Designing a minibinder for the small subunit of exodeoxyribonuclease 7

Target, exodeoxyribonuclease 7 small subunit: MSEEEHKEHAPTFEEAMEHLEQIVTKLEENDVPLEKAIDLFQEGMALSKICHDKLESVSKKMDQMISSDGESKPFTLREDDQQ

Starting binder, 94 residues: MKKKKKKKKKRKKKKIMAKKLTKFLIEILKYTEINTRLIKKAFEIISEERKSLNYSDSEKYESFLEKIQYFFEEFKNISESIEKKAKKALKKLQ

The predicted pose of the binder on its target:
Amino acid sequence: MSEEEHKEHAPTFEEAMEHLEQIVTKLEENDVPLEKAIDLFQEGMALSKICHDKLESVSKKMDQMISSDGESKPFTLREDDQQ
Amino acid sequence: MKKKKKKKKKRKKKKIMAKKLTKFLIEILKYTEINTRLIKKAFEIISEERKSLNYSDSEKYESFLEKIQYFFEEFKNISESIEKKAKKALKKLQ
Repeated sequence: MSEEEHKEHAPTFEEAMEHLEQIVTKLEENDVPLEKAIDLFQEGMALSKICHDKLESVSKKMDQMISSDGESKPFTLREDDQQ
Repeated sequence: MKKKKKKKKKRKKKKIMAKKLTKFLIEILKYTEINTRLIKKAFEIISEERKSLNYSDSEKYESFLEKIQYFFEEFKNISESIEKKAKKALKKLQ
């Protein structure tokens, strides 16, 4: 029943994607002057980075699953100090 | 000496991995599409401003172009890396 109020400042992937789409829609539907477009683009870049970081985290988890399933070499990561 | 226990575990893990990989590919496709729209719109805005501006405010255009180039390079390299990993994993499941 935790509300996670400490983390409400960090958007989820879905929230960041939603905001990013809103920015792109504003750029597509409005006649946006260059200065405002630069500001919106910078905001879009920040949101895109958040989305990317979350995708990269999933990618790393997939690397772990693939290694343990397909390789059958559990100690290949650290064979120097292995028994 | 293929143990039946290992065969069962391997099959279960393949199903779980295939499901997660499919979701991941869908998320990558959505991310790529939105970024493509963002980049397209940035280039459209630059093209429109160039047509209507014939004055010497070239520092504004150069600054904006640099930000677009940096953004494009950063996400192109990163997106290609993630996509390659996903495609490689999908091939192994087939």

The site runs along the target's helices. It includes nonpolar residues such as M17, V24, F41, L55 and M62, and acidic ones such as E21, E28 and D63. The binder lays two helices against it. All structures and binding outcomes here come from computation, and none from measurement. Each trial makes changes to the binder and is compared with the working design, the best one so far.

Trial 1. Problem: Is K67->D likely to strengthen binding? Solution: No, the prediction is neutral. K67, on the binder's second helix, only grazes target Q42 and M45, and aspartate makes no lasting contact. Binder Y61 picks up target L34 without evident benefit. The lysine's charge seems to matter little, and the starting binder remains the working design.

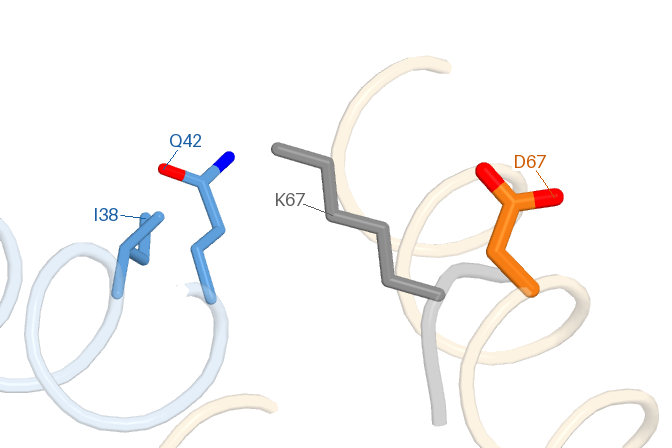
Binder K67->D near target I38 and Q42, with the old side chain gray, the new one orange and target residues blue. These views use one predicted model apiece and draw its polar contacts as dashes; the text follows the consensus of the predictions, so the two can differ.

Trial 2. Problem: Does the variant with M17->V and K85->E represent an improvement? Solution: No, it is a predicted regression and is dropped. Binder M17, on the first helix, rests on target M65 and D69, while K85, on the second, forms a salt bridge with target D63. The variant cannot be placed reliably. Shortening the methionine or setting acid against acid could each be responsible.

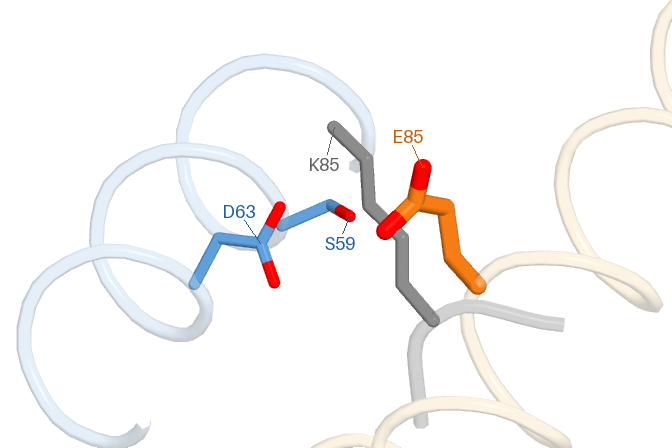
Binder K85->E with target S59 and D63.

Trial 3. Problem: Should K14->R with Y70->F be avoided? Solution: Not necessarily; the pair is computed to be neutral, though it is not kept. Binder K14 brushes target D69, and arginine finds no steady partner. Position 70 makes no stable target contact with or without its hydroxyl, so these conservative changes have little to disturb.

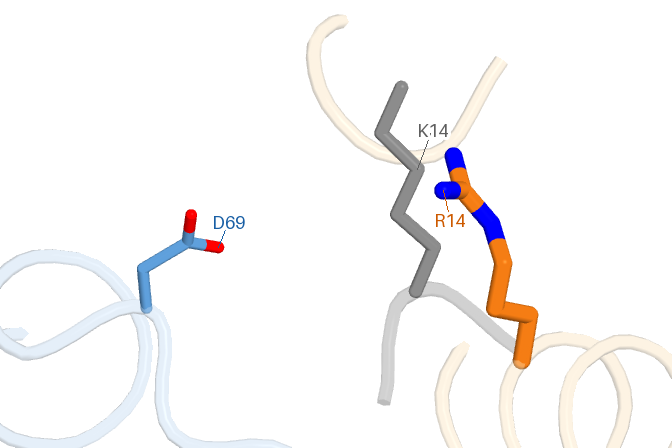
Binder K14->R with target D69.

Trial 4. Problem: How does K10->A affect affinity for the target? Solution: It has no discernible effect on predicted affinity. Position 10 lies in the basic stretch that opens the binder's first helix, and neither lysine nor alanine holds on to the target. The working design stays.

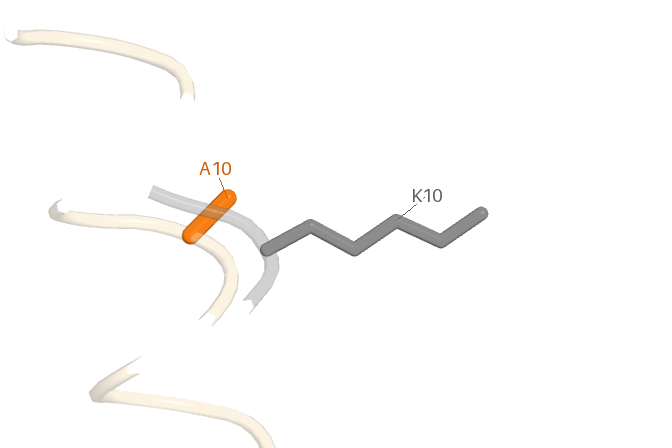
Binder K10->A, with the old binder overlaid on the new pose and no target residue near enough to draw.

Trial 5. Problem: Is L21->F likely to strengthen binding? Solution: No, it is predicted to weaken it greatly. Binder L21 sits against target M62, and with phenylalanine no dependable complex emerges. Both side chains are hydrophobic, so shape is the likely trouble: a rigid ring may not fit where leucine does. L21 stays.

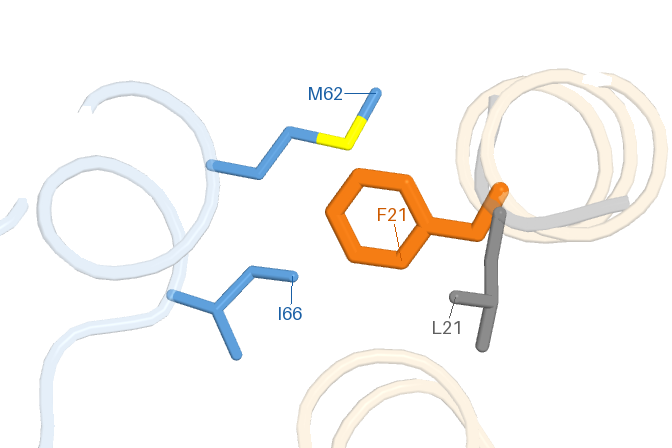
Binder L21->F with target M62 and I66.

Trial 6. Problem: Does K85->E alone represent an improvement? Solution: No, the model shows a regression. The salt bridge to target D63 is no longer possible, and the binder's placement becomes uncertain, probably because two carboxylates repel. This change would suffice to explain trial 2, leaving the effect of M17->V unknown. K85 stays.

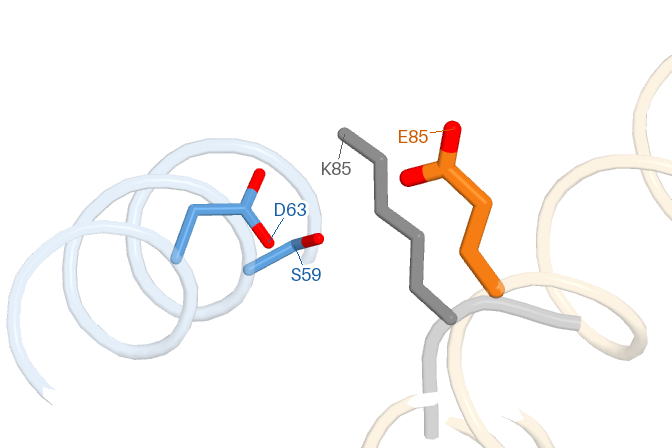
Binder K85->E, overlaid on the earlier design's pose, with target S59 and D63.

Trial 7. Problem: Should K30->L with L38->S be avoided? Solution: Yes, predicted binding drops sharply. On the binder's first helix, K30 lies against target M17, and L38 nestles among target V24, F41 and G44. The variant has no trustworthy pose and is discarded. A small polar serine would leave that nonpolar patch unfilled, making it the likelier culprit, but the changes are not tested apart.

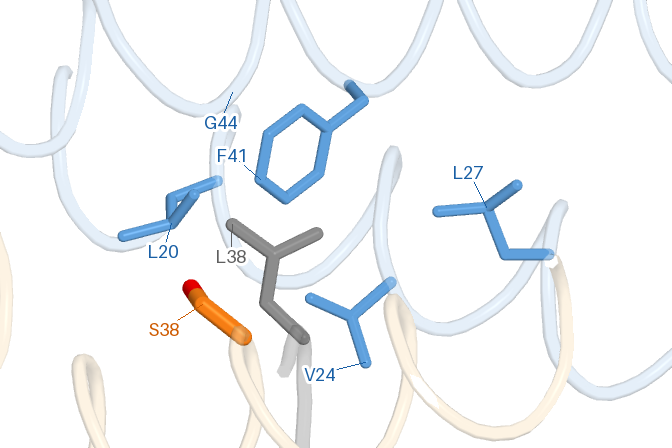
Binder L38->S, overlaid on the earlier design's pose, with target L20, V24, L27, F41 and G44.

Trial 8. Problem: What does Y31->W do to affinity? Solution: Computed affinity is about the same. Binder Y31 contacts target M17, C51, H52 and L55 and hydrogen-bonds to S48. Tryptophan keeps these contacts and adds a hydrogen bond to the backbone of S48. There appears to be room for the larger ring but no reward for it, and the change is not adopted.

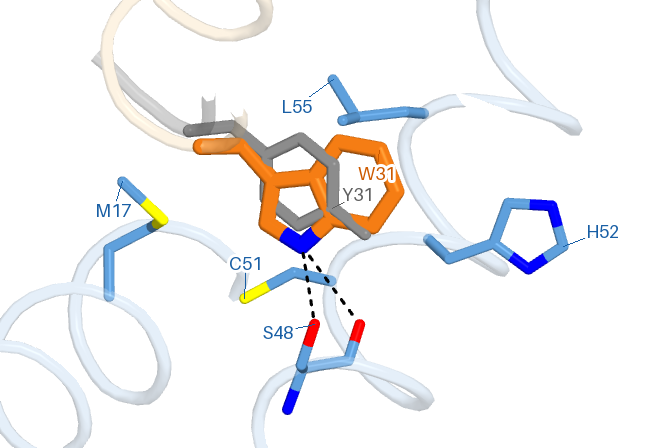
Binder Y31->W with target M17, S48, C51, H52 and L55.

Trial 9. Problem: Is F64->H likely to strengthen binding? Solution: No, it is expected to be neutral. Binder F64 touches target I38 and F41, whereas histidine keeps only I38. Elsewhere, binder I46 gains target L34 and I38, binder Y61 gains L34, and binder A89 loses target I66. These shifts may offset one another. The working design keeps F64.

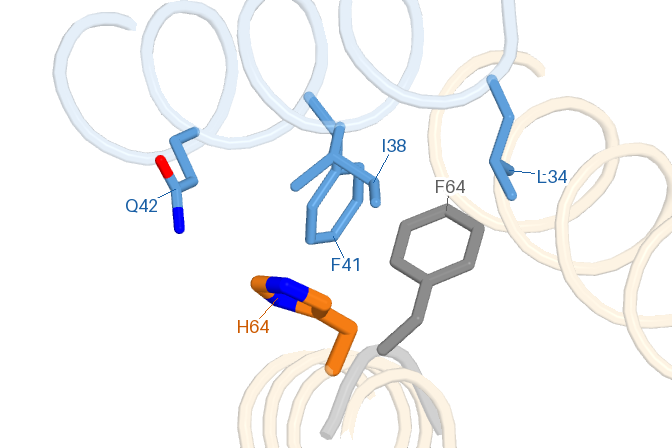
Binder F64->H with target L34, I38, F41 and Q42.

Trial 10. Problem: Does the F24->R variant represent an improvement? Solution: No, it is a large predicted regression. Binder F24 is seated among target L55, V58, S59 and M62, and the arginine variant finds no convincing way to dock. Burying a charge in this mostly nonpolar patch is probably costly, as is losing the ring. F24 stays.

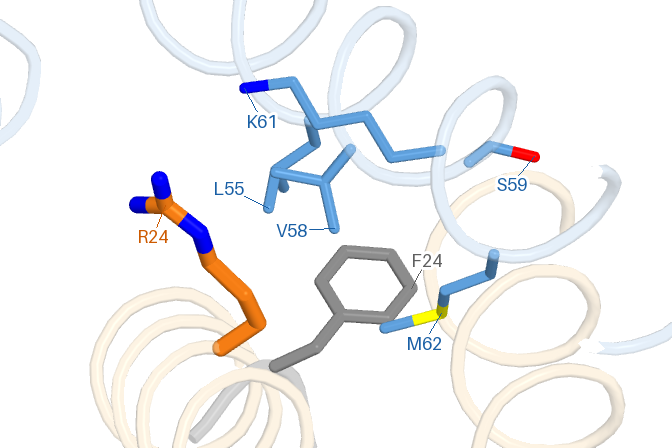
Binder F24->R with target L55, V58, S59, K61 and M62.

Trial 11. Problem: Should K14->E with L38->V be avoided? Solution: Yes, modelled binding drops, and the pair is set aside. No reliable pose shows the new contacts. Valine is hydrophobic but may be too short to span target V24, F41 and G44 as leucine does. Glutamate at binder position 14 could also repel target D69, so the blame cannot be assigned.

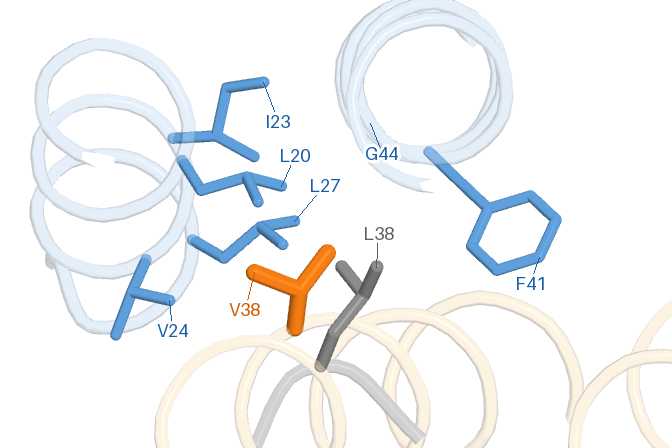
Binder L38->V with target L20, I23, V24, L27, F41 and G44.

Trial 12. Problem: How do I16->F and K60->R affect affinity? Solution: Predicted affinity hardly moves. Neither side chain at binder position 16 engages the target. Arginine at 60 loses the lysine's salt bridge to target E35, while neighboring binder Y61 gains target L34 and I38. The bridge may be dispensable, or the new packing may compensate. Neither change is kept.

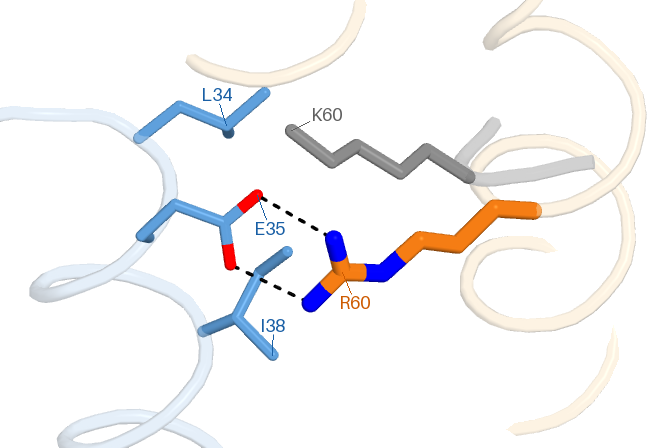
Binder K60->R with target L34, E35 and I38.

Trial 13. Problem: Is R37->N with I45->T likely to strengthen binding? Solution: No, the pair is predicted to weaken it severely. Binder R37 forms salt bridges with target E21 and E28 and leans on V24, while binder I45 touches target A37. The variant's position is left unresolved. Asparagine lacks the arginine's charge and reach, and threonine offers less nonpolar surface, so either could hurt. Both original residues stay.

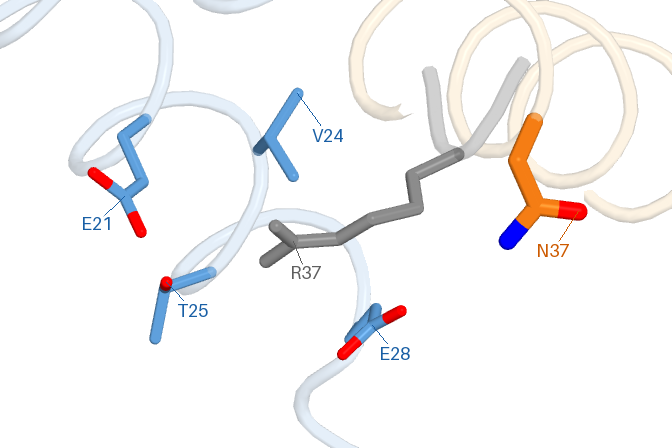
Binder R37->N with target E21, V24, T25 and E28.

Trial 14. Problem: Does the I39->A variant represent an improvement? Solution: Yes, it is a predicted improvement and becomes the working design. I39, on the binder's first helix, has no stable target contact, and alanine only skims target F41. The gains lie elsewhere: binder I45 reaches target V32, and binder I46 and Y61 reach target L34. Less bulk may let the helices settle differently, though similar L34 contacts also appear in neutral trials.

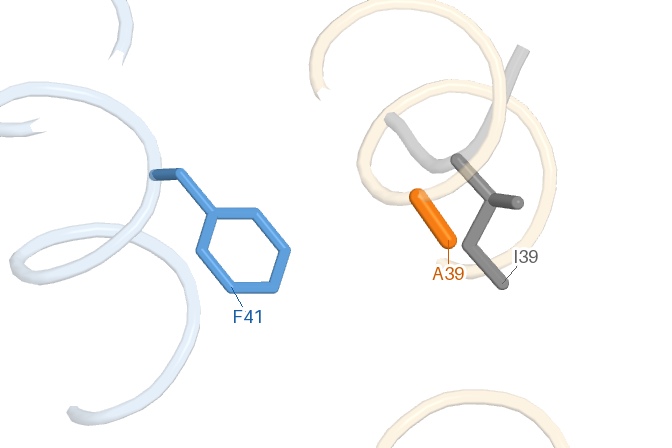
Binder I39->A with target F41.

Trial 15. Problem: Should I34->L be avoided? Solution: No, it boosts predicted binding and joins I39->A in the working design. Binder position 34 touches target M17, L20 and E21 both before and after, so the contacts do not explain the gain. Leucine generally suits a helix better than isoleucine, and its shape may fit this spot more closely.

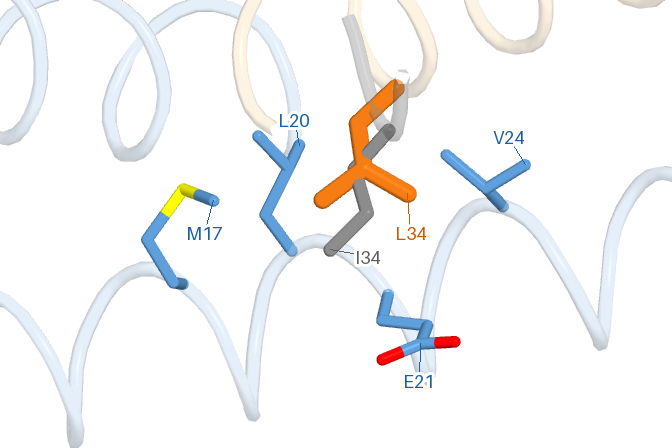
Binder I34->L with target M17, L20, E21 and V24.

Trial 16. Problem: What do K13->R and I28->T do to affinity? Solution: Computed affinity decreases, and the pair is dropped. Binder position 13 has no steady target partner either way, and position 28 now only grazes target L55, whether isoleucine or threonine. The contacts offer no explanation. A polar threonine might disturb the binder's own packing, but its effect is not isolated.

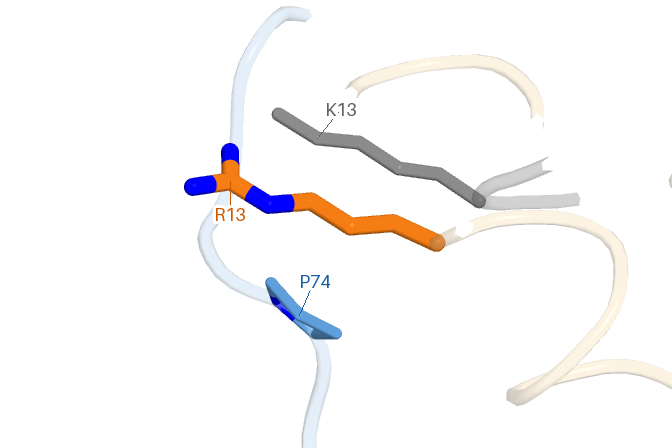
Binder K13->R, with the old binder overlaid on the new pose, near target P74.

Trial 17. Problem: Is E27->D likely to strengthen binding? Solution: No, the model rates it about the same. Binder E27 lies against target F13, with its negative charge close to target E14. The shorter aspartate keeps F13 and is no longer close to E14, yet gains nothing, which suggests that any repulsion is mild. E27 stays.

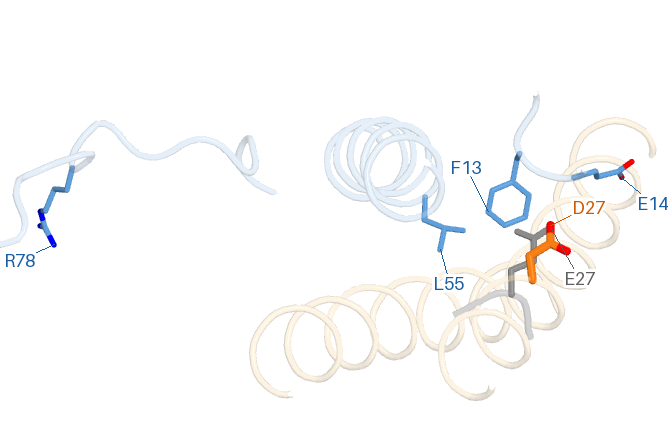
Binder E27->D with target F13, E14, L55 and R78.

Trial 18. Problem: Does the variant with Y31->L and K67->M represent an improvement? Solution: Yes, an improvement is predicted, and both changes enter the working design. Binder L31 keeps target M17, C51 and H52 but gives up L55 and the hydrogen bonds to S48. Where lysine only brushes target M45, binder M67 settles against both F41 and M45. Binder M17 also gains target F75, and binder I78 gains target E56. Methionine plausibly suits its nonpolar neighbors better than a charged residue, but neither change can be credited alone.

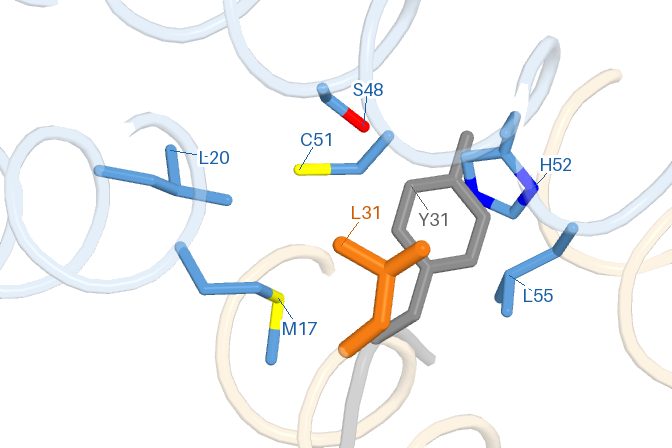
Binder Y31->L with target M17, L20, S48, C51, H52 and L55.

Trial 19. Problem: Should K5->F with F24->H be avoided? Solution: Yes, predicted binding drops, and the pair is not kept. Binder position 5 makes no lasting target contact either way. F24 now touches target L55, V58, M62 and L77, while histidine retains only L55 and V58. Binder M17, M67 and I78 also lose target F75, M45 and E56, respectively. The smaller, more polar ring is the likely cause, in keeping with trial 10, although it is not tested alone.

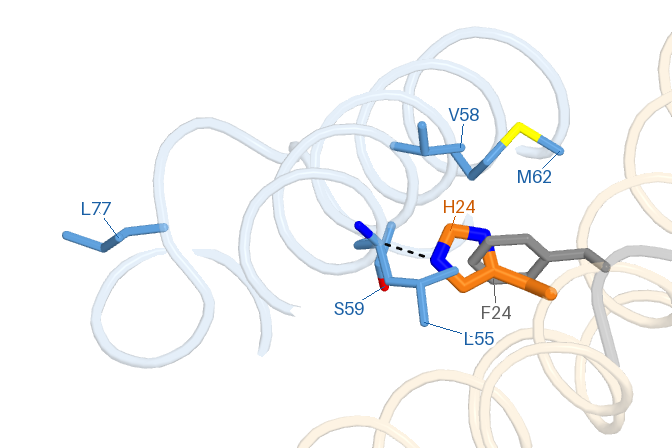
Binder F24->H with target L55, V58, S59, M62 and L77.

The best design overall comes from trial 18 and carries Y31->L, I34->L, I39->A and K67->M. It is predicted to bind far better than the starting binder, with a confidently modelled interface.

Final binder: MKKKKKKKKKRKKKKIMAKKLTKFLIEILKLTELNTRLAKKAFEIISEERKSLNYSDSEKYESFLEMIQYFFEEFKNISESIEKKAKKALKKLQ

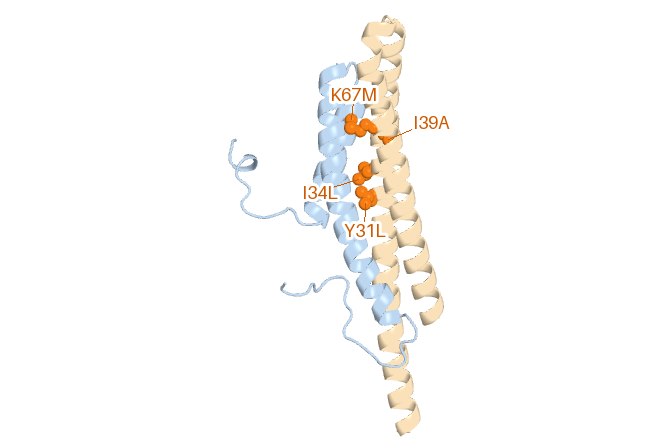
The final complex, with the target pale blue, the binder pale orange and side chains that differ from the start as orange spheres.

For this target, the predictions favor closely fitted hydrophobic side chains along the binder's first helix. They favor phenylalanine at 24 against target L55, V58 and M62, leucine at 21 against target M62, and leucine at 34 against target M17, L20 and E21. Leucine at 38, against target V24, F41 and G44, also looks important, though it is only changed in pairs. Alanine is preferred to isoleucine at 39. Leucine at 31 together with methionine at 67, on the second helix facing target F41 and M45, does better than keeping tyrosine's hydrogen bonds to target S48.

Among charges, the predictions favor binder K85 opposite target D63 and, less certainly, binder R37 opposite target E28. Binder positions 10, 16, 60, 64 and 70 tolerate the changes tried. They argue against a bulky ring at 21, a charged or polar residue at 24, an acid at 85 and, on the evidence of paired changes, smaller side chains at 37, 38 and 45.